Student: The target is a SHOCT domain-containing protein from Lactobacillales: MDTPTKQKIIDLRNEGVGYKRIATQLDVSINSVKSFCRSKGLTGNRTNWDAKQALEAAEVTQIKKSEMDYQLSKMMVDYLVSSGVISKREHKAAINRLLKVYEPIIGKLEAEHGK

The starting design is an antibody Fv: VH: EVQLVQSGAEVKKPGESLKISCKGSGYNFTYYYIGWVRQMPGKGLEWMGYIAPYKSNARYSEKFKVQVTISADKSISTAYLQWSSLKASDTAMYYCAREPRFGGLVSDDSVWGQGTLVTVSS VL: DIVMTQTPLSLSVTPGQPASISCRSSQSLVNSYGNNMLHWYLQKPGQSPQLLIYEAKWRDSGVPDRFSGSGSGTDFTLKISRVEAEDVGVYYCMQKLQGPYTFGQGTKVEIK

Predicted structure:
């Protein structure tokens, strides 16, 4: 492999591109890519691309989890009222406590995610 | 105390531009949506659209989509409703209201602004 | 758009008598969690609207017990067990199931 091709492999590995895709994109054998990456310590380094995808998925999952946690907690409040444990007059106060907990969490996560 | 304070009444002529404001205080402005509601003289309430201030994403009722622009400046906790060219039919009271993030399921205090009367006449 | 239809559009009530307002939606207002996304507002003369009832049946803070909401799906009712002078104004139902959010036409309640 010539020096320009080697540099392109380094650049793509640092961006988190997998060996098979690099080999296809540069029209070189996958074994040549793997061997070169081993010699340069670029093995296992899918982390930039995979880590970026995992972080984005985790952020979306955290928003959805927080919304689901609020809704499940609200279902419990509704049940406690229907079962007589909490009076109807206390329903709004209980919902306000839930909103004070969950709205800032979701608002903060959305602000960070949307950057 | 949680408040929405709107800009004062406006008297305009057809074809003029106008931008009215809704300033939030007593809470984290970026955690809640701000909705806009029109009330024509002697008529009912009409939901116009809302803005999510943290991304400045506005969504509109189809009726108002081309008539107004909804915007926000989160650095001063203020939402805006704007016309590029007013018509006499824009004469109405305009309210802003805070909406909870969870798809408007429940507002903590159902906070509304005091309203801005816009009069458009020649 | 979800169409909200209120009946009656006007009521004239003797103080102390009951009042009942109907709201019908063009489609079910039940969300994926089983909640009815239907709310009732009162606009007193010269004031901004204020929330009375959320999710068809729950009273907002400070709302007197004489106000009650019922119904599910497409048919909802607001009842005032004994109308007082302070209850005068226009009552609106509103759906928040899906955008664009929509109001009923309003029901004007007056004391005769």
């Amino acid at each position: 492999m010539d020096t320009p091709t080697k540099q392109k492999i380094i650049d793509l590995r640092n961006e988190g591109v997998g060996y098979k895709r690099i080999a296809t994109q540069l029209d070189v054998s996958i074994n040549s890519v793997k061997s070169f990456c081993r010699s340069k310590g670029l093995t296992g380094n899918r982390t930039n691309w995979d880590a970026k995808q995992a972080l984005e998925a985790a952020e979306v999952t955290q928003i959805k989890k927080s919304e689901m946690d609020y809704q499940l907690s609200k279902m419990m409040v509704d049940y406690l009222v229907s079962s007589g444990v909490i009076s109807k007059r206390e329903h709004k106060a209980a919902i306000n406590r839930l909103l004070k907990v969950y709205e800032p969490i979701i608002g903060k996560l959305e602000a960070e995610h949307g950057k | 105390e949680v408040q929405l304070v709107q800009s004062g009444a406006e008297v305009k002529k057809p074809g003029e531009s106008l931008k009215i404001s809704c300033k939030g205080s007593g809470y984290n402005f970026t955690y809640y949506y701000i909705g806009w509601v029109r009330q024509m003289p002697g008529k009912g309430l009409e939901w116009m659209g809302y803005i999510a201030p943290y991304k400045s994403n506005a969504r509109y009722s189809e009726k108002f989509k081309v008539q107004v622009t909804i915007s926000a400046d989160k650095s001063i906790s203020t939402a805006y409703l704007q016309w590029s060219s007013l018509k006499a039919s824009d004469t109405a009271m305009y309210y802003c209201a805070r909406e909870p993030r969870f798809g408007g399921l429940v507002s903590d205090d159902s906070v509304w602004g005091q309203g801005t009367l816009v009069t458009v006449s020649s | 758009d979800i169409v909200m239809t209120q009946t009656p559009l006007s009521l004239s009530v003797t103080p102390g008598q009951p009042a009942s307002i109907s709201c019908r939606s063009s489609q079910s207002l039940v969300n994926s969690y089983g909640n009815n996304m239907l709310h009732w507002y009162l606009q007193k003369p010269g004031q901004s609207p204020q929330l009375l009832i959320y999710e068809a049946k729950w009273r907002d803070s400070g709302v007197p017990d004489r106000f009650s909401g019922s119904g599910s799906g497409t048919d909802f009712t607001l009842k005032i067990s004994r109308v007082e002078a302070e209850d005068v104004g226009v009552y609106y139902c509103m759906q928040k199931l899906q955008g664009p959010y929509t109001f009923g036409q309003g029901t004007k309640v007056e004391i005769k």

How does it sit?

Tutor: Every structure and outcome here is a computed prediction, not a measurement. Numbering runs sequentially along each chain.

The antibody lies across a helical surface. Heavy-chain Phe102, in CDR-H3, nestles among target residues including Tyr70, Leu99 and Ile106, while heavy-chain Tyr32 hydrogen-bonds to target Glu103. In CDR-L2, light-chain Glu55 and Asp60 form salt bridges with target Lys74 and Lys92. This is our first template, meaning the best design so far, on which each trial builds.

Student: What does heavy-chain Leu105Ile with light-chain Trp58Tyr do to the strength of the complex?

Tutor: Nothing notable is predicted. Ile105 rests against target Gln71, which leucine only grazed. The smaller ring of Tyr58 keeps target His91 but trades Asp78 and Val81 for Lys88.

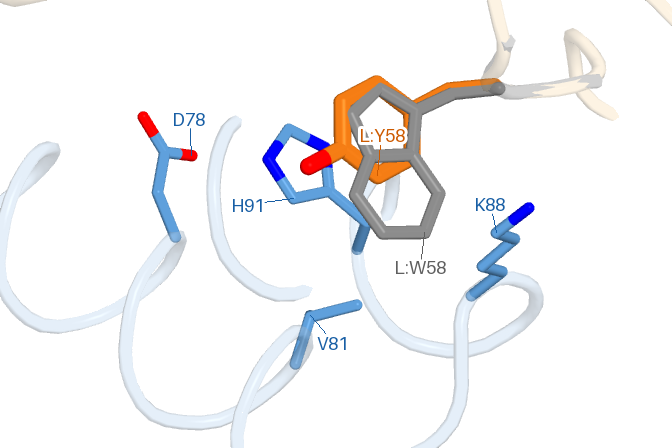
Light-chain Trp58Tyr near target Asp78, Val81, Lys88 and His91, with the old side chain gray, the new orange and the target blue. Dashes in these pictures mark polar contacts in a single prediction; only those that persist from model to model count as bonds in the text.

Student: Which direction does binding move with heavy-chain Tyr31Phe/Ser107Arg?

Tutor: Downward, in the prediction. Tyr31 lay against target Pro104 and Gly107, and Ser107 brushed target Lys92. Arginine might repel that lysine, but the variant cannot be placed reliably, so the cause stays open.

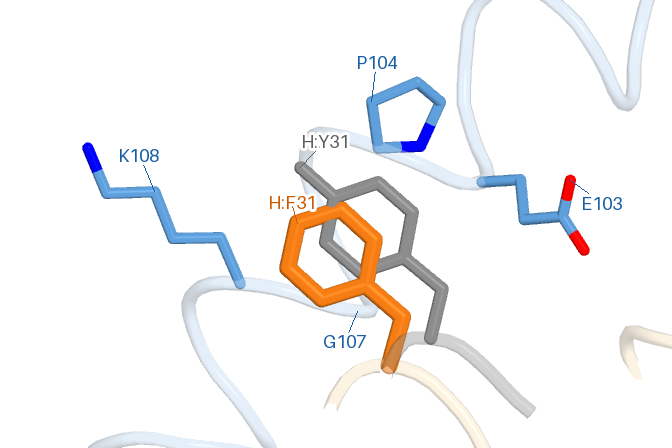
Heavy-chain Tyr31Phe near target Glu103, Pro104, Gly107 and Lys108.

Student: Does heavy-chain Asp108Gly with light-chain Trp58Tyr/Asp60Ala make this a weaker binder?

Tutor: Yes, predicted weaker. Both aspartates held target Lys92, Asp108 through a backbone hydrogen bond and Asp60 through a salt bridge. Losing acids there may hurt, though the new pose, including Tyr58, is uncertain.

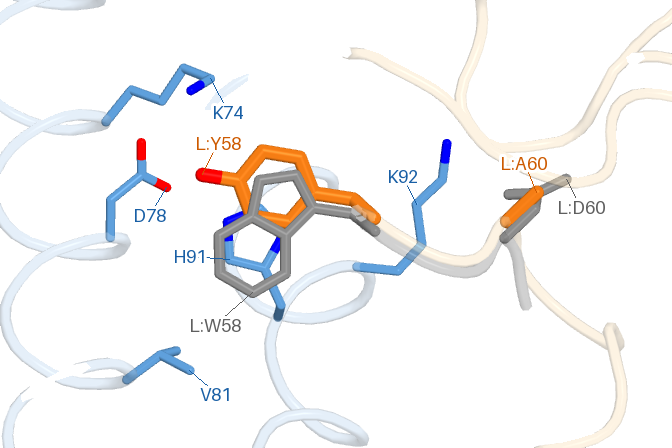
Light-chain Trp58Tyr/Asp60Ala overlaid on the template's pose, near target Asp78, His91 and Lys92.

Student: What does heavy-chain Asp108Trp with light-chain Tyr33Asn/Tyr54Asn do to the complex?

Tutor: It is predicted to weaken it greatly. Tyr33 leaned on target Gln71, Tyr54 on target His91 and Lys92, and Asp108 bonded to that lysine. Removing two rings while adding bulk elsewhere could spoil the fit, but no dependable structure shows how.

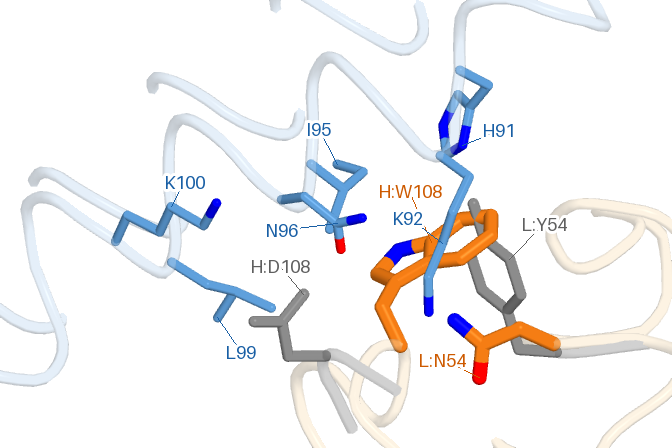
Heavy-chain Asp108Trp and light-chain Tyr54Asn overlaid on the template's pose, near target His91, Lys92 and Asn96.

Student: Which way does binding move with heavy-chain Ser107Glu and light-chain Lys57Leu?

Tutor: Downward, as modelled. Ser107 only skimmed target Lys92 and Lys57 had no stable partner. With the new pose unresolved, the contacts don't explain the drop.

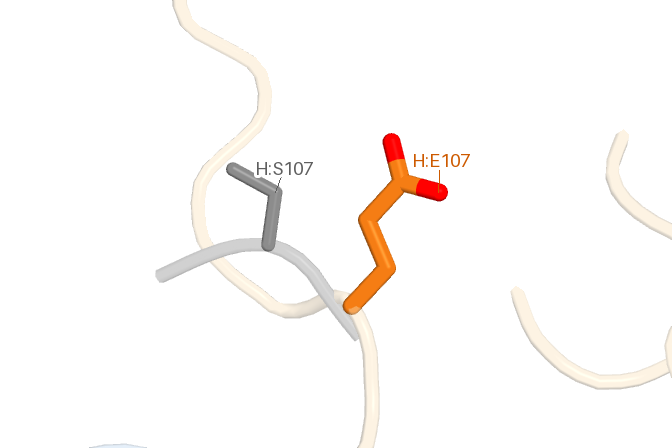
Heavy-chain Ser107Glu overlaid on the template's pose, with no target residue close enough to draw.

Student: Might heavy-chain Asp108Gly with light-chain Lys57Thr make a weaker binder?

Tutor: Yes, a weaker one is expected, with no trustworthy pose. Glycine could loosen the loop that bonded to target Lys92, but Lys57 changes too, so neither substitution alone takes the blame.

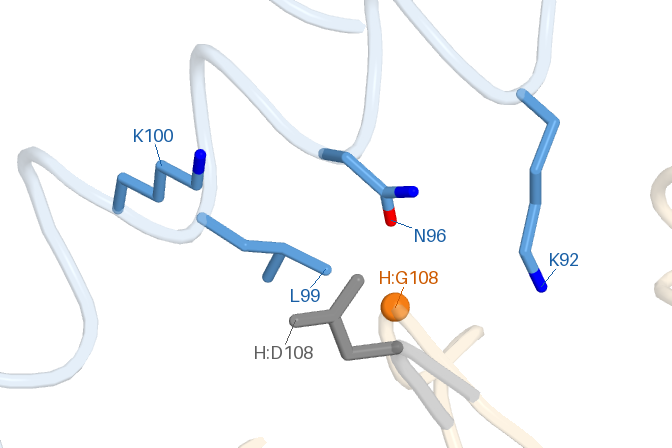
Heavy-chain Asp108Gly near target Lys92, Asn96, Leu99 and Lys100.

Student: What does heavy-chain Asn57Arg/Pro100Asn/Asp109Asn do to binding strength?

Tutor: Nothing notable, by prediction. Pro100 only grazed target Glu103, the other two had no lasting contact, and none of the replacements finds one.

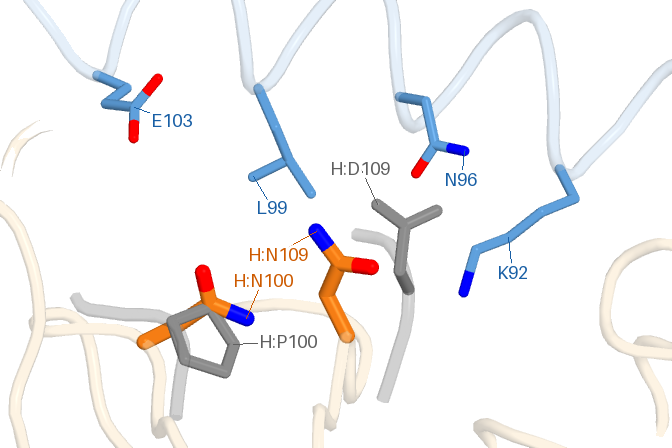
Heavy-chain Pro100Asn/Asp109Asn with target Lys92, Asn96, Leu99 and Glu103.

Student: Where does binding go with heavy-chain Pro100Arg/Phe102Ile and light-chain Tyr33Leu?

Tutor: Nowhere; the prediction stays flat. Arg100 gains a salt bridge to target Glu103 and touches Leu99. Ile102 keeps target Tyr70, Glu103 and Ile106 but covers less than phenylalanine, while Leu33 retains target Gln71. Gain and loss may cancel.

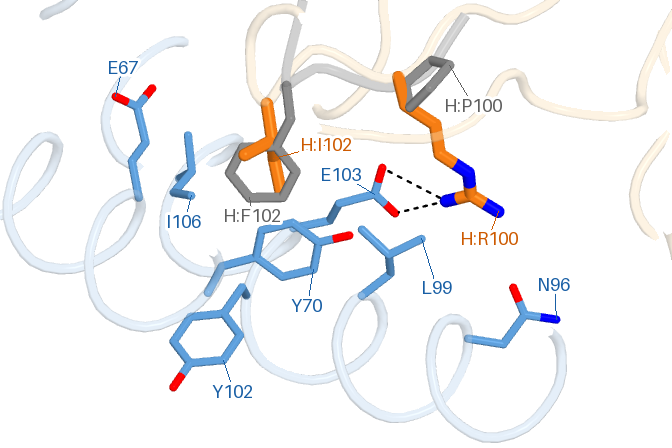
Heavy-chain Pro100Arg/Phe102Ile near target Tyr70, Leu99, Glu103 and Ile106.

Student: Does heavy-chain Tyr31Val/Phe102Val with light-chain Tyr33Trp weaken the binder?

Tutor: Not weaker, just equivalent in the model. Val102 gives up nearly all of phenylalanine's packing, and Val31 trades target Pro104 for Glu103. The broad Trp33 ring adds target Met68 and Met75, hydrophobic contacts that may compensate.

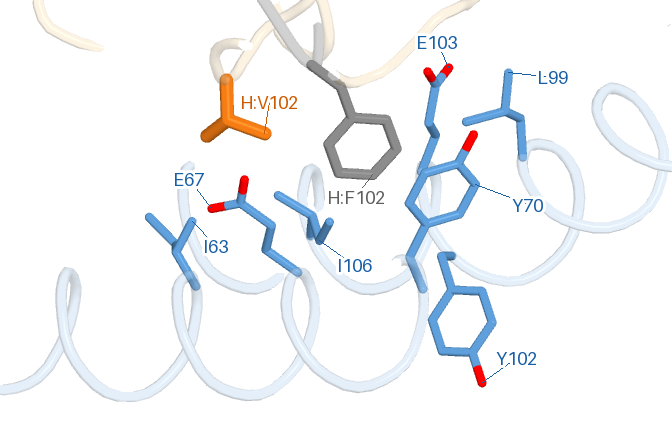
Heavy-chain Phe102Val with target Glu67, Tyr70, Leu99 and Ile106.

Student: What does heavy-chain Pro100Val/Ser107Asn with light-chain Gly99Ala do to the complex?

Tutor: It strengthens it, in the prediction, and this becomes the template. Pro100 and Ser107 had glancing contacts with target Glu103 and Lys92, and none of the new residues holds the target steadily. The pose shifts, perhaps through altered loop shape; direct contacts don't explain the gain.

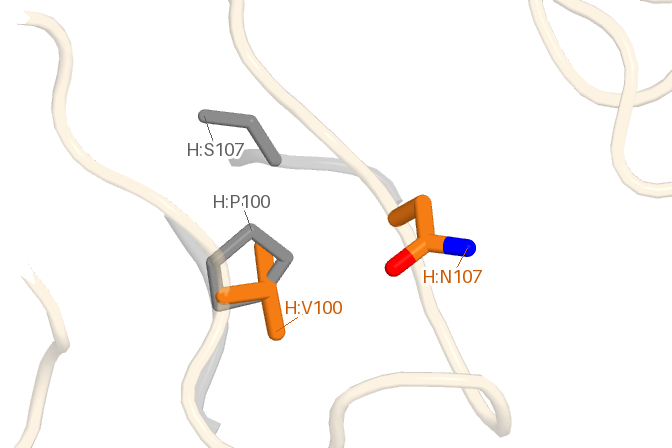
Heavy-chain Pro100Val/Ser107Asn, with no target residue close enough to draw.

Student: Which direction does binding move with heavy-chain Arg101Val and light-chain Trp58Tyr?

Tutor: Predicted binding stays level. Arg101 only skimmed target Glu110 and Ala111 in this template, and Val101 meets target His113 instead. Tyr58 again keeps target His91 while losing Asp78 and Val81.

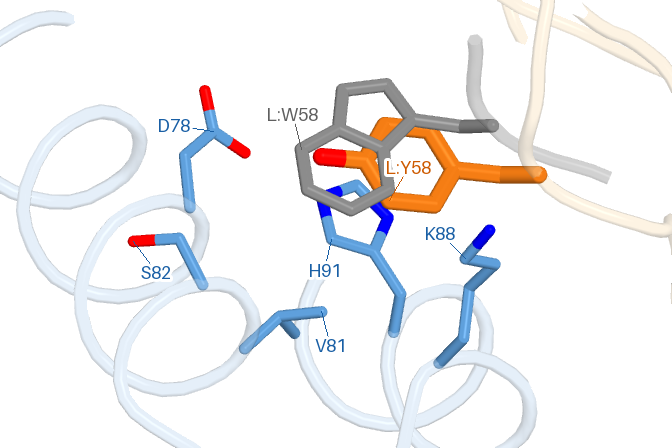
Light-chain Trp58Tyr near target Asp78, Val81 and His91.

Student: Is the binder weaker with heavy-chain Tyr54Phe/Asp108Glu?

Tutor: No, it is modelled as about equal. Phe54, lacking the hydroxyl, loses target Ala111, while Glu108 makes a backbone hydrogen bond to target Lys92, which aspartate hardly reached in this template.

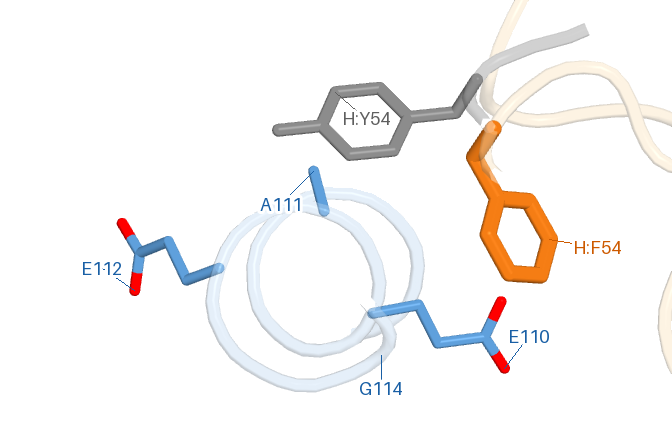
Heavy-chain Tyr54Phe with target Glu110, Ala111, Glu112 and Gly114.

Student: What does light-chain Trp58Tyr/Arg59Glu do to the strength of the complex?

Tutor: It is predicted to strengthen it greatly, and both substitutions join the template. Arg59 brushed target Lys88 and Lys92, positive against positive. Glu59 instead forms a salt bridge with target Lys92 and a backbone hydrogen bond to Asn96. Tyr58 hydrogen-bonds to target Asp78, which tryptophan only lay against, and packs with Lys74, His91 and Ile95.

The pose shifts, pairing heavy-chain Arg98 with target Glu103 and taking light-chain Tyr54 off target His91. Earlier trials containing Trp58Tyr brought no gain, which suggests the charge reversal matters, alone or together with tyrosine.

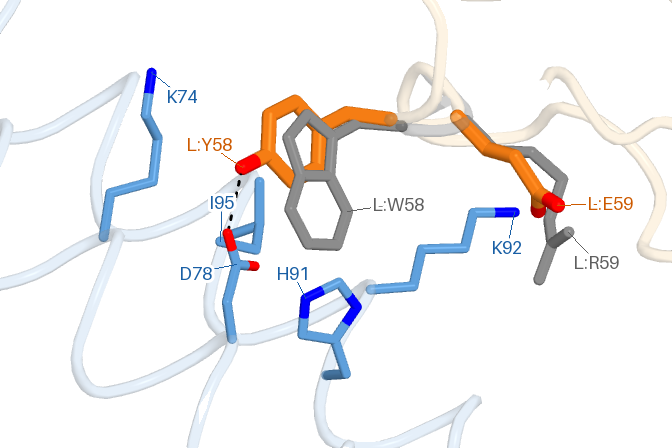
Light-chain Trp58Tyr/Arg59Glu near target Lys74, Asp78, His91, Lys92 and Ile95.

Student: Which way does binding move with heavy-chain Phe102Asp and light-chain Tyr54Leu?

Tutor: Sharply downward, as computed. Phe102 sat against target Glu67, Glu103 and Ile106; aspartate makes no lasting contact, plausibly repelled by those acids. Leu54 keeps target Leu99 but loses Ile95 and the hydrogen bond to Asn96. Either substitution could contribute.

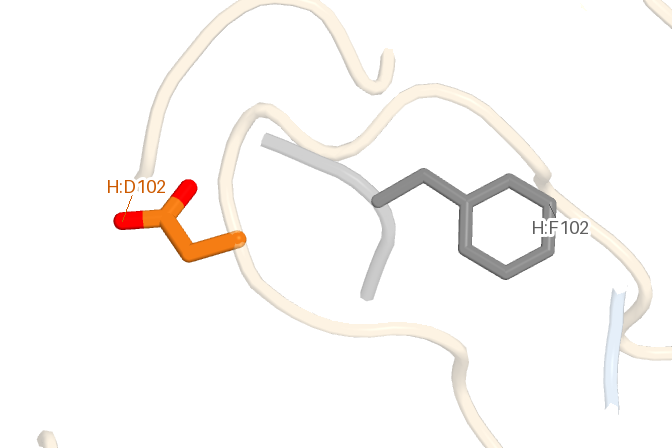
Heavy-chain Phe102Asp, with no target residue close enough to draw.

Student: Does heavy-chain Asn57Arg/Val100Asn/Asp108Pro make a weaker binder?

Tutor: Not weaker, just comparable in the prediction. Arg57 newly reaches target Lys115, and Asn100 touches target Glu103 as valine did. Pro108 removes a negative charge near that glutamate and rests on target Leu99. Hydrogen bonds to target Glu103 and Glu67 disappear elsewhere, possibly offsetting the gains.

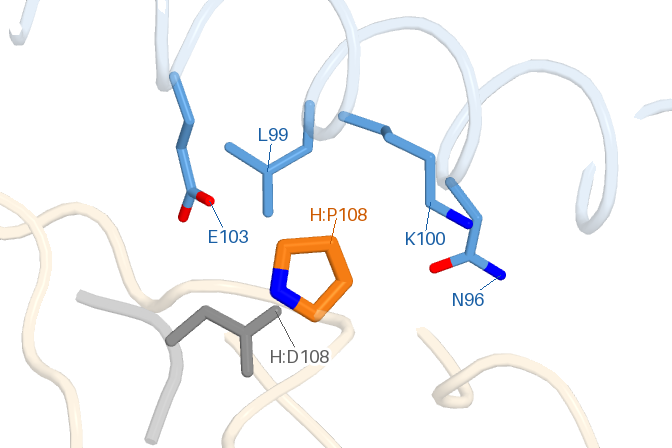
Heavy-chain Asp108Pro near target Asn96, Leu99, Lys100 and Glu103.

Student: What does light-chain Tyr33Thr/Tyr58Trp/Glu59Ala do to the complex?

Tutor: It weakens the modelled complex severely. Thr33 keeps target Gln71 but loses Met68 and the hydrogen bond to Glu67. Trp58 lacks tyrosine's bond to target Asp78, and Ala59 cannot form the salt bridge with target Lys92. The pose shifts, perhaps because several polar anchors go together.

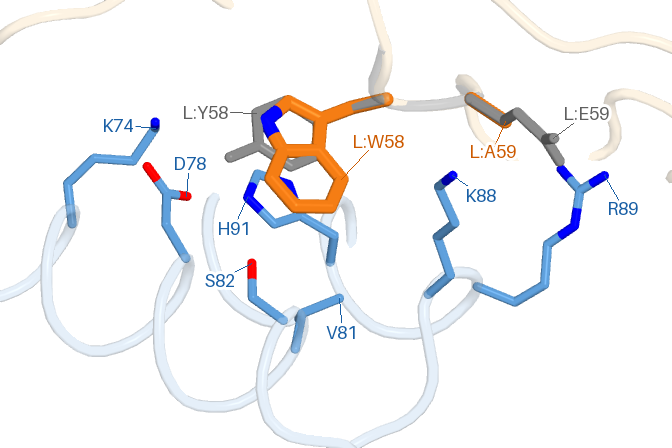
Light-chain Tyr58Trp/Glu59Ala near target Asp78, Val81, Lys88 and His91.

Student: Which direction does binding move with heavy-chain Tyr31Arg/Tyr32Leu?

Tutor: Steeply downward, by prediction. Tyr31 covered target Pro104, Gly107 and Lys108, and Tyr32 hydrogen-bonded to target Glu103. In a shifted pose, Arg31 forms a salt bridge with that glutamate, while Leu32 merely grazes target Ile106. The new charge pair apparently cannot replace the two tyrosines.

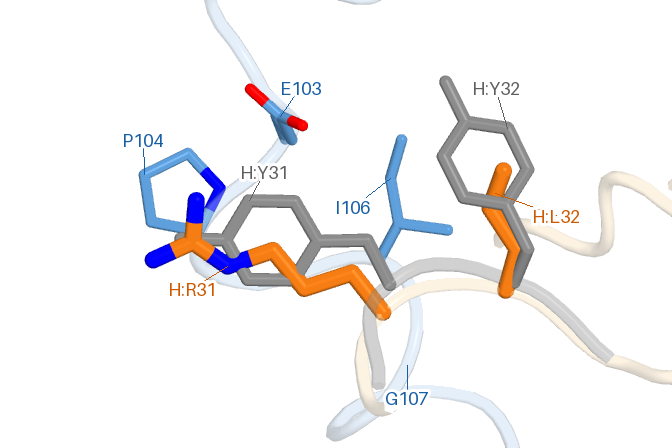
Heavy-chain Tyr31Arg/Tyr32Leu near target Glu103, Pro104, Ile106 and Gly107.

Student: Which design comes out best?

Tutor: The one carrying heavy-chain Pro100Val/Ser107Asn and light-chain Trp58Tyr/Arg59Glu/Gly99Ala. It has a confidently modelled interface and is predicted to bind far better than the start: VH: EVQLVQSGAEVKKPGESLKISCKGSGYNFTYYYIGWVRQMPGKGLEWMGYIAPYKSNARYSEKFKVQVTISADKSISTAYLQWSSLKASDTAMYYCAREVRFGGLVNDDSVWGQGTLVTVSS VL: DIVMTQTPLSLSVTPGQPASISCRSSQSLVNSYGNNMLHWYLQKPGQSPQLLIYEAKYEDSGVPDRFSGSGSGTDFTLKISRVEAEDVGVYYCMQKLQAPYTFGQGTKVEIK

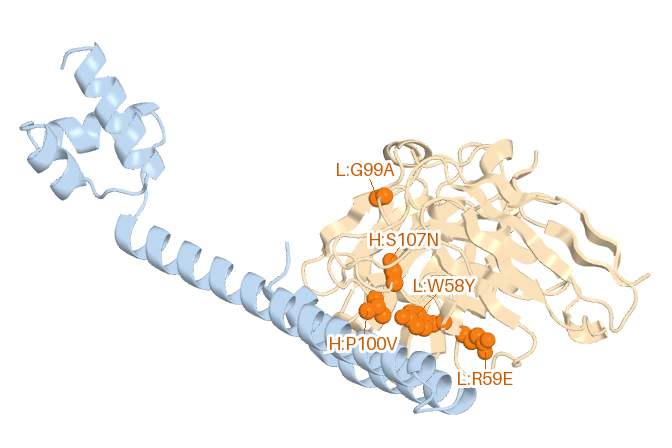
The final complex, with the target pale blue, the binder pale orange and side chains that differ from the start as orange spheres.

Student: So what does this target want from a binder?

Tutor: The predictions favor a CDR-L2 that complements the target's charges: light-chain Glu55 and Glu59 facing target Lys74 and Lys92, and light-chain Lys57 and Tyr58 engaging target Asp78. That tyrosine features in a gain only alongside Glu59.

They also favor keeping tyrosines at heavy-chain 31 and 32, around target Glu103 and Pro104, and at light-chain 54, against target Ile95, Asn96 and Leu99. Heavy-chain 102 appears to suit a nonpolar side chain and light-chain 33 a sizeable aromatic or hydrophobic one, with some freedom in shape. Heavy-chain Val100 and Asn107 and light-chain Ala99 are favored as a set.

The predictions argue against an acid at heavy-chain 102, small polar residues at light-chain 33 or 54, and stripping away the acid that pairs with target Lys92. Since every trial combines substitutions, these preferences for single positions remain inferences.